# Side-chain preferences of a minibinder against the phage P2 integrase

A phenylalanine on one helix of the Escherichia phage P2 integrase presents its ring at one end of a site lined largely by leucine, isoleucine and alanine. The target in this work was the tyrosine recombinase domain that carries this site. All structures and binding outcomes described here were computed predictions, and none was measured.

Target sequence: PETGYLTQEEIALLLAALDGDNKKIAILCLSTGARWGEAARLKAENIIHNRVTFVKTKTNKPRTVPISEAVAKMIADNKRGFLFPDADYPRFRRTMKAIKPDLPMGQATHALRHSFATHFMINGGSIITLQRILGHTRIEQTMVYAHFAPEYLQDAIS

Starting binder sequence: SPVEEIKELLMIIVENFFSLPGLSKKTKKKVRKKVKKFLIIVDPVLRKNRKRESAKKKGIKLN

The two are predicted to dock like this:
Amino acid sequence: PETGYLTQEEIALLLAALDGDNKKIAILCLSTGARWGEAARLKAENIIHNRVTFVKTKTNKPRTVPISEAVAKMIADNKRGFLFPDADYPRFRRTMKAIKPDLPMGQATHALRHSFATHFMINGGSIITLQRILGHTRIEQTMVYAHFAPEYLQDAIS
Amino acid sequence: SPVEEIKELLMIIVENFFSLPGLSKKTKKKVRKKVKKFLIIVDPVLRKNRKRESAKKKGIKLN
């Protein structure tokens, strides 16, 4: 279960292999930590002032994540209604398996979210910020990513 | 070109990281250096993958 994140090389290969709405969904998930399903169901009204709101589901509270103007333009430029009507999870899952064969069955829905969280920590992001982005009620849920931080509370010269 | 498109998409993802709250100037600078290093090698990464896919179609093993 802990091997479900993509390296930079794997991300580049994935983006090269995806097309259409699946590519856009992947970029959004990698940029915001969204799960595949919540990203795939986004509507234009969920993006306001460079913020994306992922709506409530059975198991997840709604949350709002900032996005850059570049991401907003890429996913929502002049669209109405569902942003990704041609989303194709089975094709995405097959593409993921081709890029990362050791990915356990059923983990494709969260792999991009795990990749975001892992790289966020590797790149020196705040664990508290990550908790808010991922929508974790308890910090202990987010702490599974803490060990990726190179120097957790330190601004070291390297 | 397909390589330049991938570089642009990788930068879009990185730029979104800079939009998130609580990032120091040092953090942003470190991330830019890391991404620049990766962009140098993205073309070989994609070329190697195309060779693997071509070999699979012909039944040739490269490993």

The binder met the target through two helices and their connecting loop. Its first helix lay across target L15, I27, L30 and V71, its loop reached the phenylalanine, F120, and its second helix ran from target N123 to E9 and L13. Each step mutated the best design so far.

## Step 1. T27E

Binder T27, in the second helix, rested against target G124. In the presence of T27E, predicted binding appeared essentially unaffected. The glutamate only grazed G124, suggesting that this contact contributed little. The mutation was not kept.

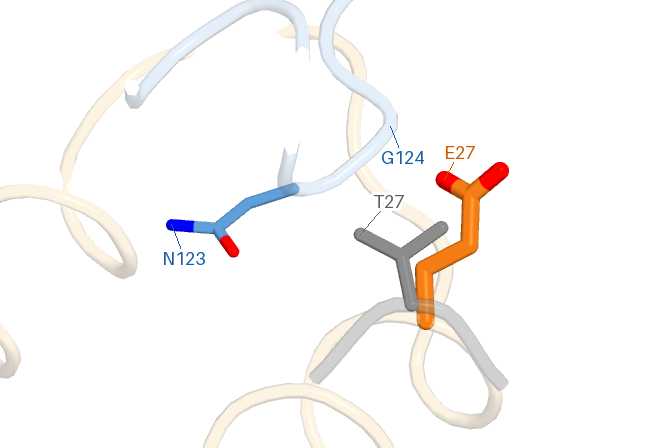
T27E beside target N123 and G124, with the old side chain in gray, the new one in orange and target residues in blue. Dashes in these pictures mark polar contacts in a single prediction; the text follows the consensus of the predictions, so the two can differ.

## Step 2. V31G

One turn further along, binder V31 touched target N123. Against the best design so far, V31G was predicted to leave binding about the same. Glycine made no lasting contact, so the valine's packing seemed dispensable, but the starting design was retained.

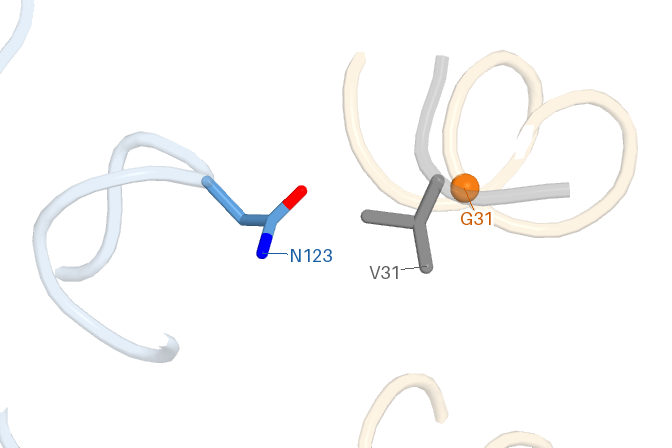
V31G beside target N123.

## Step 3. K26N+L46Y

In the binder's second helix, K26 had no regular partner and L46 brushed target A12, L13 and A16. Once K26N+L46Y was in the sequence, computed affinity was little changed. N26 stayed free, while Y46 settled against target A16 without evident benefit. Neither was carried forward.

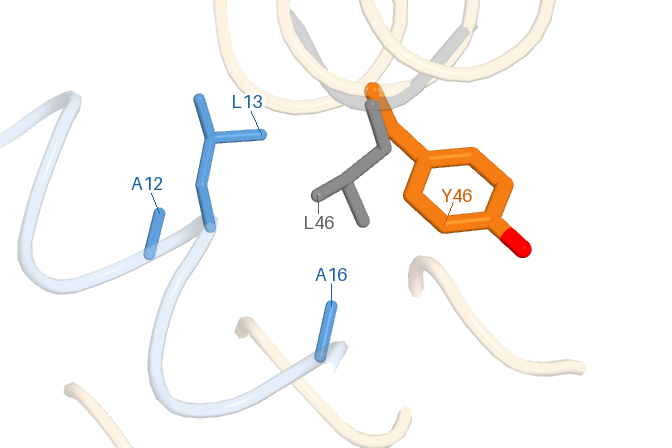
L46Y with target A12, L13 and A16.

## Step 4. F17L+F38N+V45Q

Binder F17, in the first helix, contacted target F120 and N123. In the second, F38 covered target Q8, E9 and A12, and V45 met E9 and L13. The modelled effect of F17L+F38N+V45Q was a large loss of binding, and the variant was discarded. It could not be placed reliably on the target. Altering three hydrophobic side chains together may have removed too much packing, but no single mutation could be blamed.

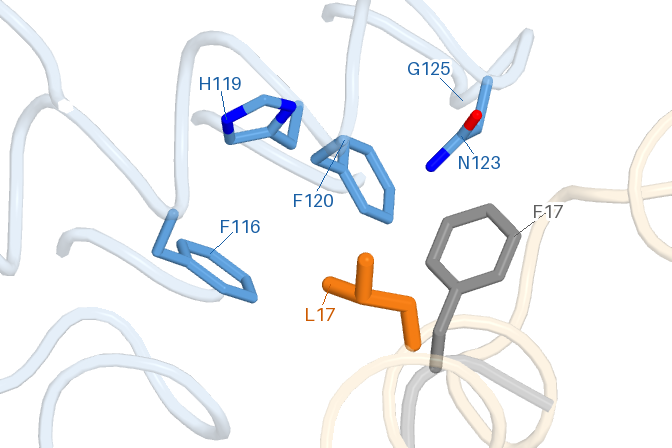
F17L with target F116, H119, F120, N123 and G125.

## Step 5. N16V

Binder N16, in the first helix, hydrogen-bonded to the backbone of target S31 and S68 while nestling against S31, I67 and V71. With N16V present, predicted binding appeared greatly diminished, and asparagine was retained. No dependable bound arrangement emerged. A valine side chain cannot form hydrogen bonds, so it probably left those backbone groups without a partner.

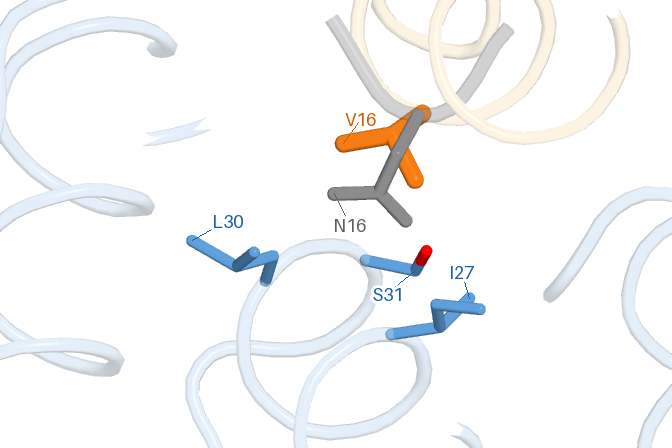
N16V near target I27, L30 and S31, with the old binder superimposed on the new pose.

## Step 6. N16Q+F38K

This step replaced binder N16, bonded to the target backbone, and F38, which lay over target Q8, E9 and A12. Relative to the best design so far, N16Q+F38K was predicted to give a slightly poorer binder and was set aside. Q16 preserved the backbone bonds and also reached that of target P66, whereas K38 found no stable partner. An amide thus seemed to suit position 16 better than valine, although either mutation could have caused the small loss.

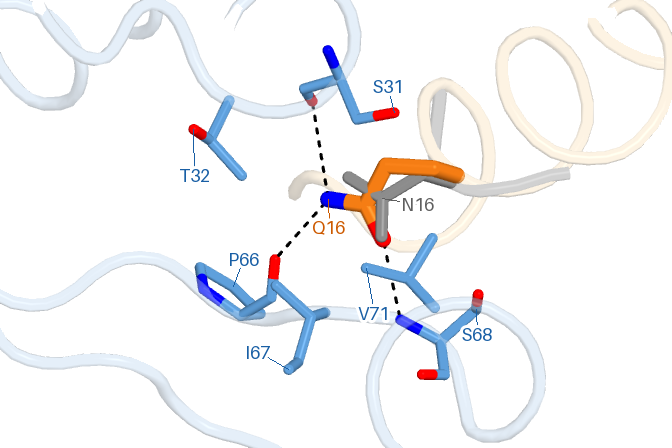
N16Q among target S31, T32, P66, I67, S68 and V71.

## Step 7. E15L+V45N

Binder E15, in the first helix, skimmed target S68, and V45 touched target E9 and L13. With E15L+V45N in place, expected affinity stayed roughly level, and neither was adopted. L15 made no persistent contact. N45 hydrogen-bonded to target E9, perhaps offsetting the lost packing.

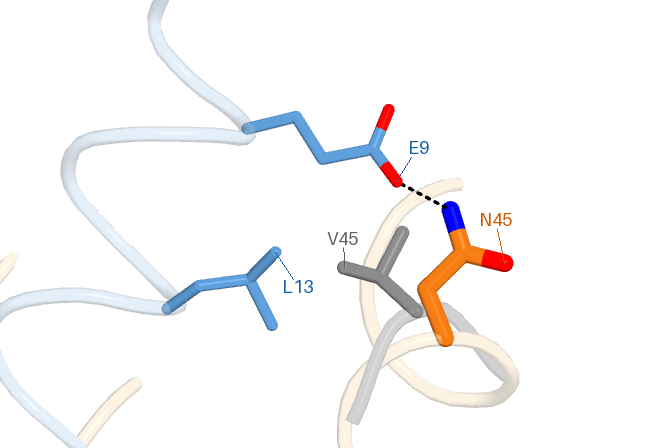
V45N beside target E9 and L13.

## Step 8. V14Y+V45I

Binder V14, in the first helix, had no consistent target contact, while V45 sat against target E9 and L13. The computed effect of V14Y+V45I was improved binding, and both were carried forward. Y14 lay against target Q8 and hydrogen-bonded to it, I45 touched E9, and binder L46 now met target A12. Tyrosine's longer reach and hydroxyl offered a plausible explanation, though the two mutations were not separated.

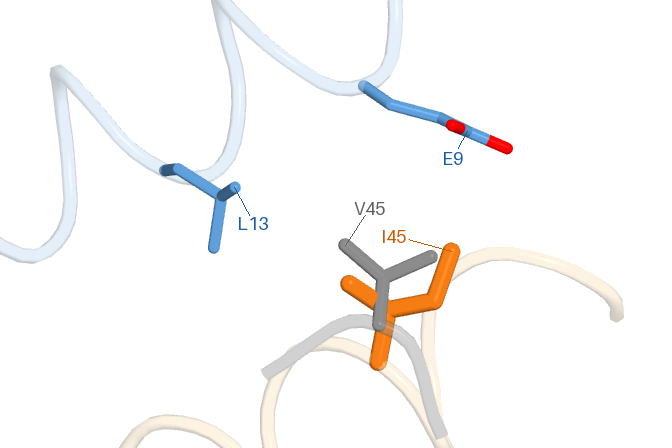
V45I beside target E9 and L13.

## Step 9. N49Y

Binder N49, late in the second helix, contacted target L13. Against the best design so far, N49Y was predicted to make a better binder, and it was kept. Y49 spread across target L13, A16 and A17. Alanines leave a shallow nonpolar surface on a helix, which a broad ring probably covered better than a short amide.

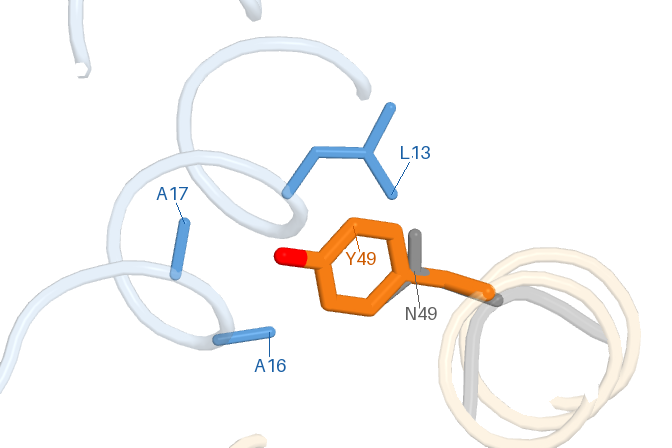
N49Y with target L13, A16 and A17.

## Step 10. F17L+I45R

Binder F17 touched target F120 and N123, and I45 now leaned on target L13. In the presence of F17L+I45R, modelled binding appeared diminished, so the pair was dropped. L17 contacted target F116 and F120, while R45 exchanged L13 for a salt bridge with target E9. Exposed charge pairs compete with water, and this one apparently failed to repay the changes in packing at one or both positions.

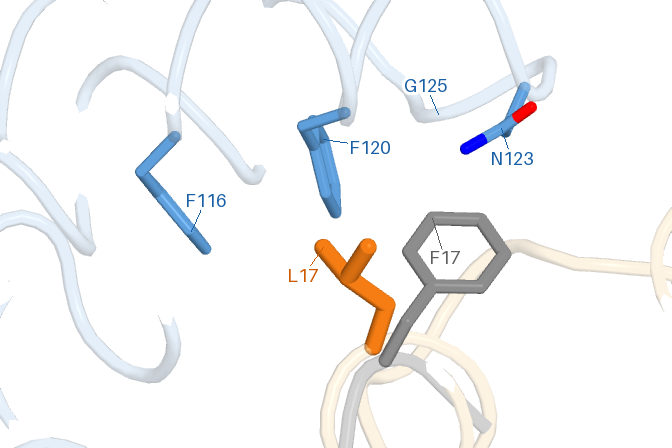
F17L with target F116, F120, N123 and G125.

## Step 11. I45G

Binder I45, resting on target L13, was next changed alone. Once I45G was in the sequence, predicted affinity was lower, and isoleucine stayed. G45 scarcely reached L13. Because asparagine had been tolerated here in step 7, the likely cost was having neither packing nor a hydrogen bond, together with glycine's tendency to loosen helices.

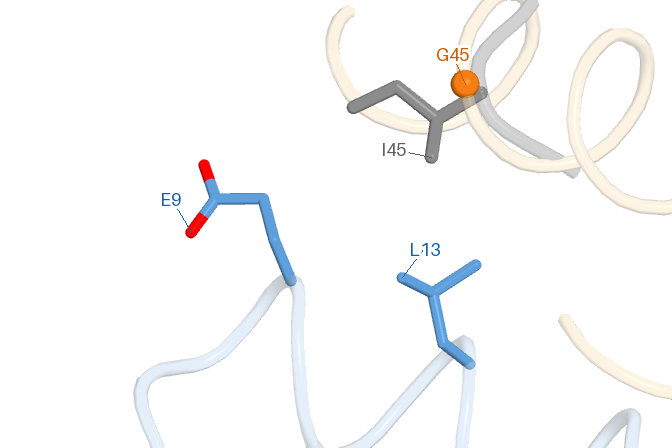
I45G beside target E9 and L13.

## Step 12. I45F+Y49F

Binder I45 and Y49 shared target L13, with Y49 also covering A16 and A17. The predicted effect of I45F+Y49F was sharply reduced binding, and both were rejected. F45 touched target E9 and L13, and F49 kept L13 and A16 but lost A17. These modest changes did not explain so large a decline. Crowding between rings a turn apart, or loss of the hydroxyl, may have contributed.

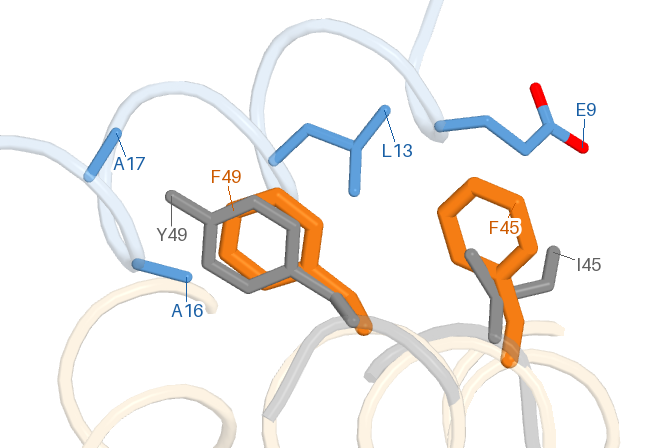
I45F+Y49F with target E9, L13, A16 and A17.

## Step 13. L9V+F17N+F38H

Binder L9, in the first helix, met target K23 and I27; F17 met F120 and N123; and F38 met Q8 and E9. With L9V+F17N+F38H present, computed binding appeared weaker, and none was kept. V9 contacted target I27 and M74, and H38 only Q8. N17 bonded to the backbone of target L30 and touched F116 but left F120, while binder N16 lost some of its contacts. A polar group beside the target's phenylalanines was one possible cause.

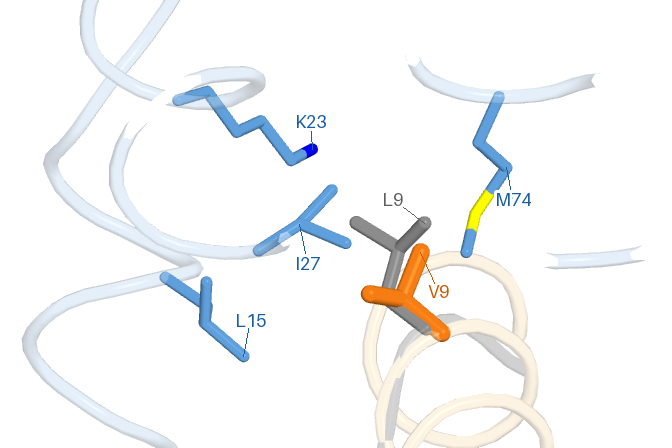
L9V among target L15, K23, I27 and M74.

## Step 14. L23H

L23, in the binder's loop, made only glancing contact with target G124 and G125. Compared with the best design so far, L23H was predicted to bind about equally well and was not adopted. H23 reached target F120, but binder K34 lost its hydrogen bond to target N123, so gains and losses may have cancelled.

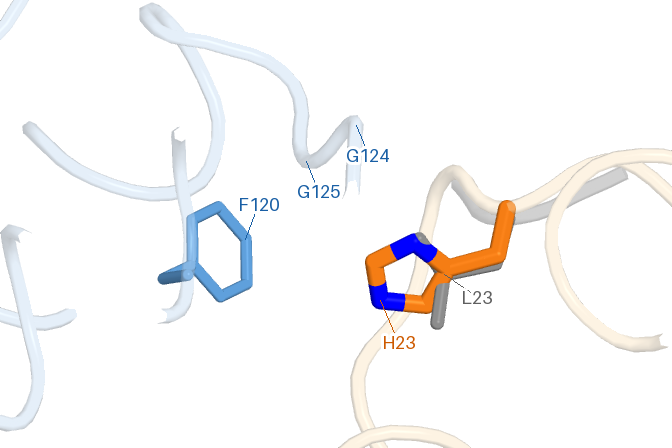
L23H with target F120, G124 and G125.

## Step 15. F17I+V31A+F38N

Binder F17 lay against target F120 and N123, V31 against N123, and F38 against Q8 and E9. Once F17I+V31A+F38N was introduced, expected affinity was slightly higher, and all three were carried forward. I17 fitted against target F116 and F120, A31 still touched N123, and N38 hydrogen-bonded to Q8 and E9. Binder Y14 moved its hydrogen bond from target Q8 to H119. The small gain may have come from this collective adjustment, since leucine at position 17 had reached the same phenylalanines in the unfavorable step 10.

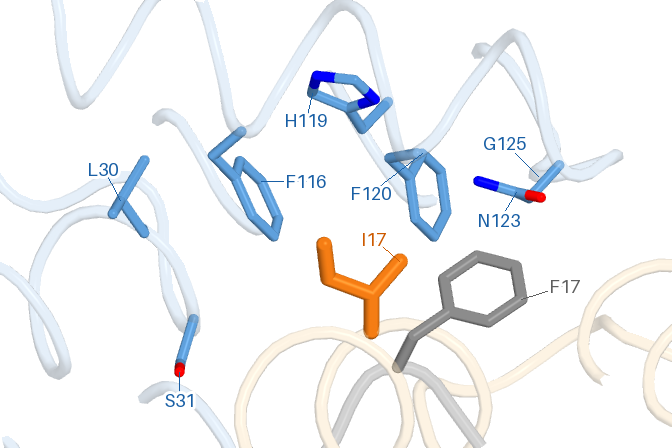
F17I among target L30, S31, F116, H119, F120, N123 and G125.

## Step 16. I6V+L10V+P21A

In the binder's first helix, I6 covered target A12, L15 and A16, and L10 covered Q8, I11, A12 and L15. In the loop, the backbone of P21 bonded to target T129. The modelled effect of I6V+L10V+P21A on binding was negligible, and the set was not kept. V6 held the same partners, V10 retained only target Q8 and A12, and A21 touched F120. New contacts, including binder L20 with target V65, may have balanced the trimming.

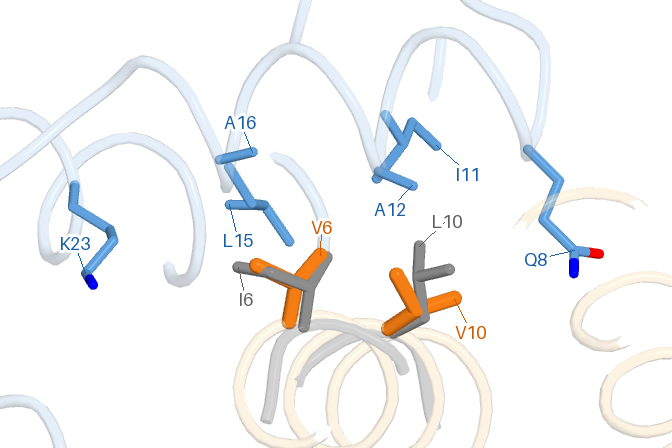
I6V+L10V with target Q8, I11, A12, L15, A16 and K23.

## Step 17. L20Y+A31N+N38H

Binder L20, in the loop, sat among target P66, F116, F120 and I133, while A31 touched N123 and N38 bonded to Q8 and E9. In the presence of L20Y+A31N+N38H, predicted binding appeared much the same, so the design stood. Y20 kept leucine's partners, added target V65 and bonded to the backbone of S31 and P66. N31 bonded to the backbone of target N123, and H38 to E9. The added hydrogen bonds may only have repaid the cost of removing polar groups from water.

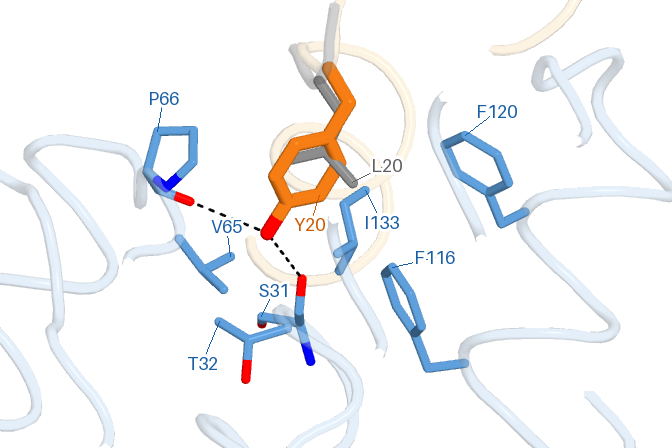
L20Y among target S31, T32, V65, P66, F116, F120 and I133.

## Step 18. N38F

Binder N38, hydrogen-bonded to target Q8 and E9, was returned to phenylalanine. Against the best design so far, N38F was predicted to leave binding about unchanged, and asparagine remained. F38 lay on the same target residues, suggesting that packing and hydrogen bonding were interchangeable here and that F38N alone did not account for step 15.

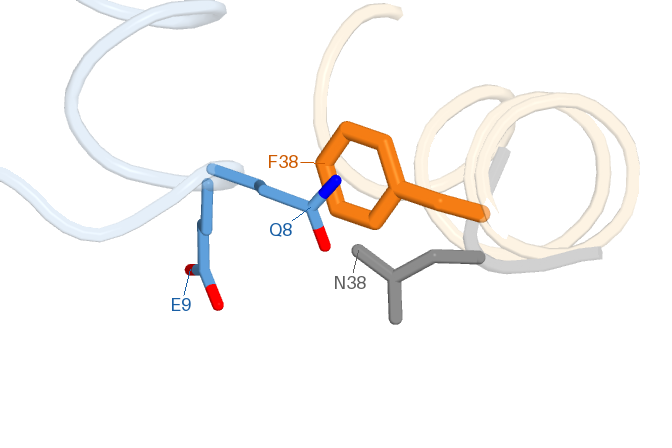
N38F beside target Q8 and E9.

## Step 19. L9I+P21A

Binder L9 contacted target I27 and M74, and the P21 backbone bonded to target T129. With L9I+P21A in the sequence, computed affinity was comparable, and neither was retained. I9 added target L15 and A21 again met F120, but binder L10 lost target A12 and L15. Packing seemed to have been redistributed with no net gain.

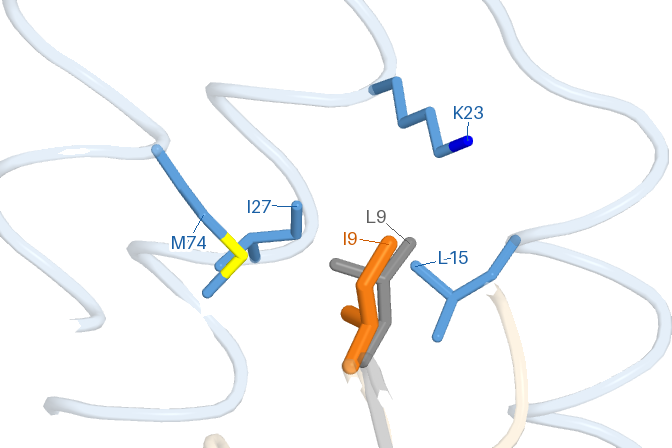
L9I among target L15, K23, I27 and M74.

## The best design and the preferences of the target

The best design overall came from step 15 and carried V14Y+F17I+V31A+F38N+V45I+N49Y. It was predicted to bind far better than the starting design, and its interface was modelled with confidence.

Final binder sequence: SPVEEIKELLMIIYENIFSLPGLSKKTKKKARKKVKKNLIIVDPILRKYRKRESAKKKGIKLN

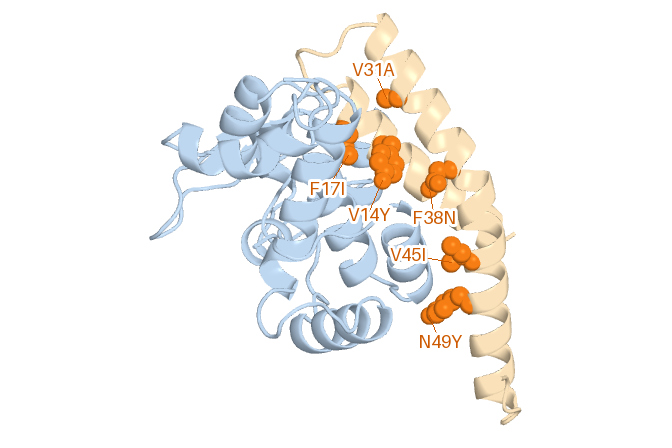
The final complex, with the target in pale blue, the binder in pale orange and side chains that differ from the start as orange spheres.

The predictions favored a largely nonpolar binder face surrounding an amide at position 16, preferably asparagine, which bonded to the backbone of target S31 and S68. Aliphatic residues at binder positions 6, 9, 10, 12 and 13 covered the surface around target L15, I27 and M74, while I17 and L20 met target F116 and F120. Tyrosine at binder position 49, over target L13, A16 and A17, gave the only gain traced to a single mutation. Tyrosine at 14 and isoleucine at 45 were favored as a pair.

Binder positions 27, 31 and 38 were more permissive, and extra hydrogen bonds did not reliably raise predicted affinity. The predictions argued directly against valine at 16 and glycine at 45. Less certainly, because the mutations came in groups, they also disfavored leucine or asparagine at 17, arginine or glutamine at 45, and paired phenylalanines at 45 and 49.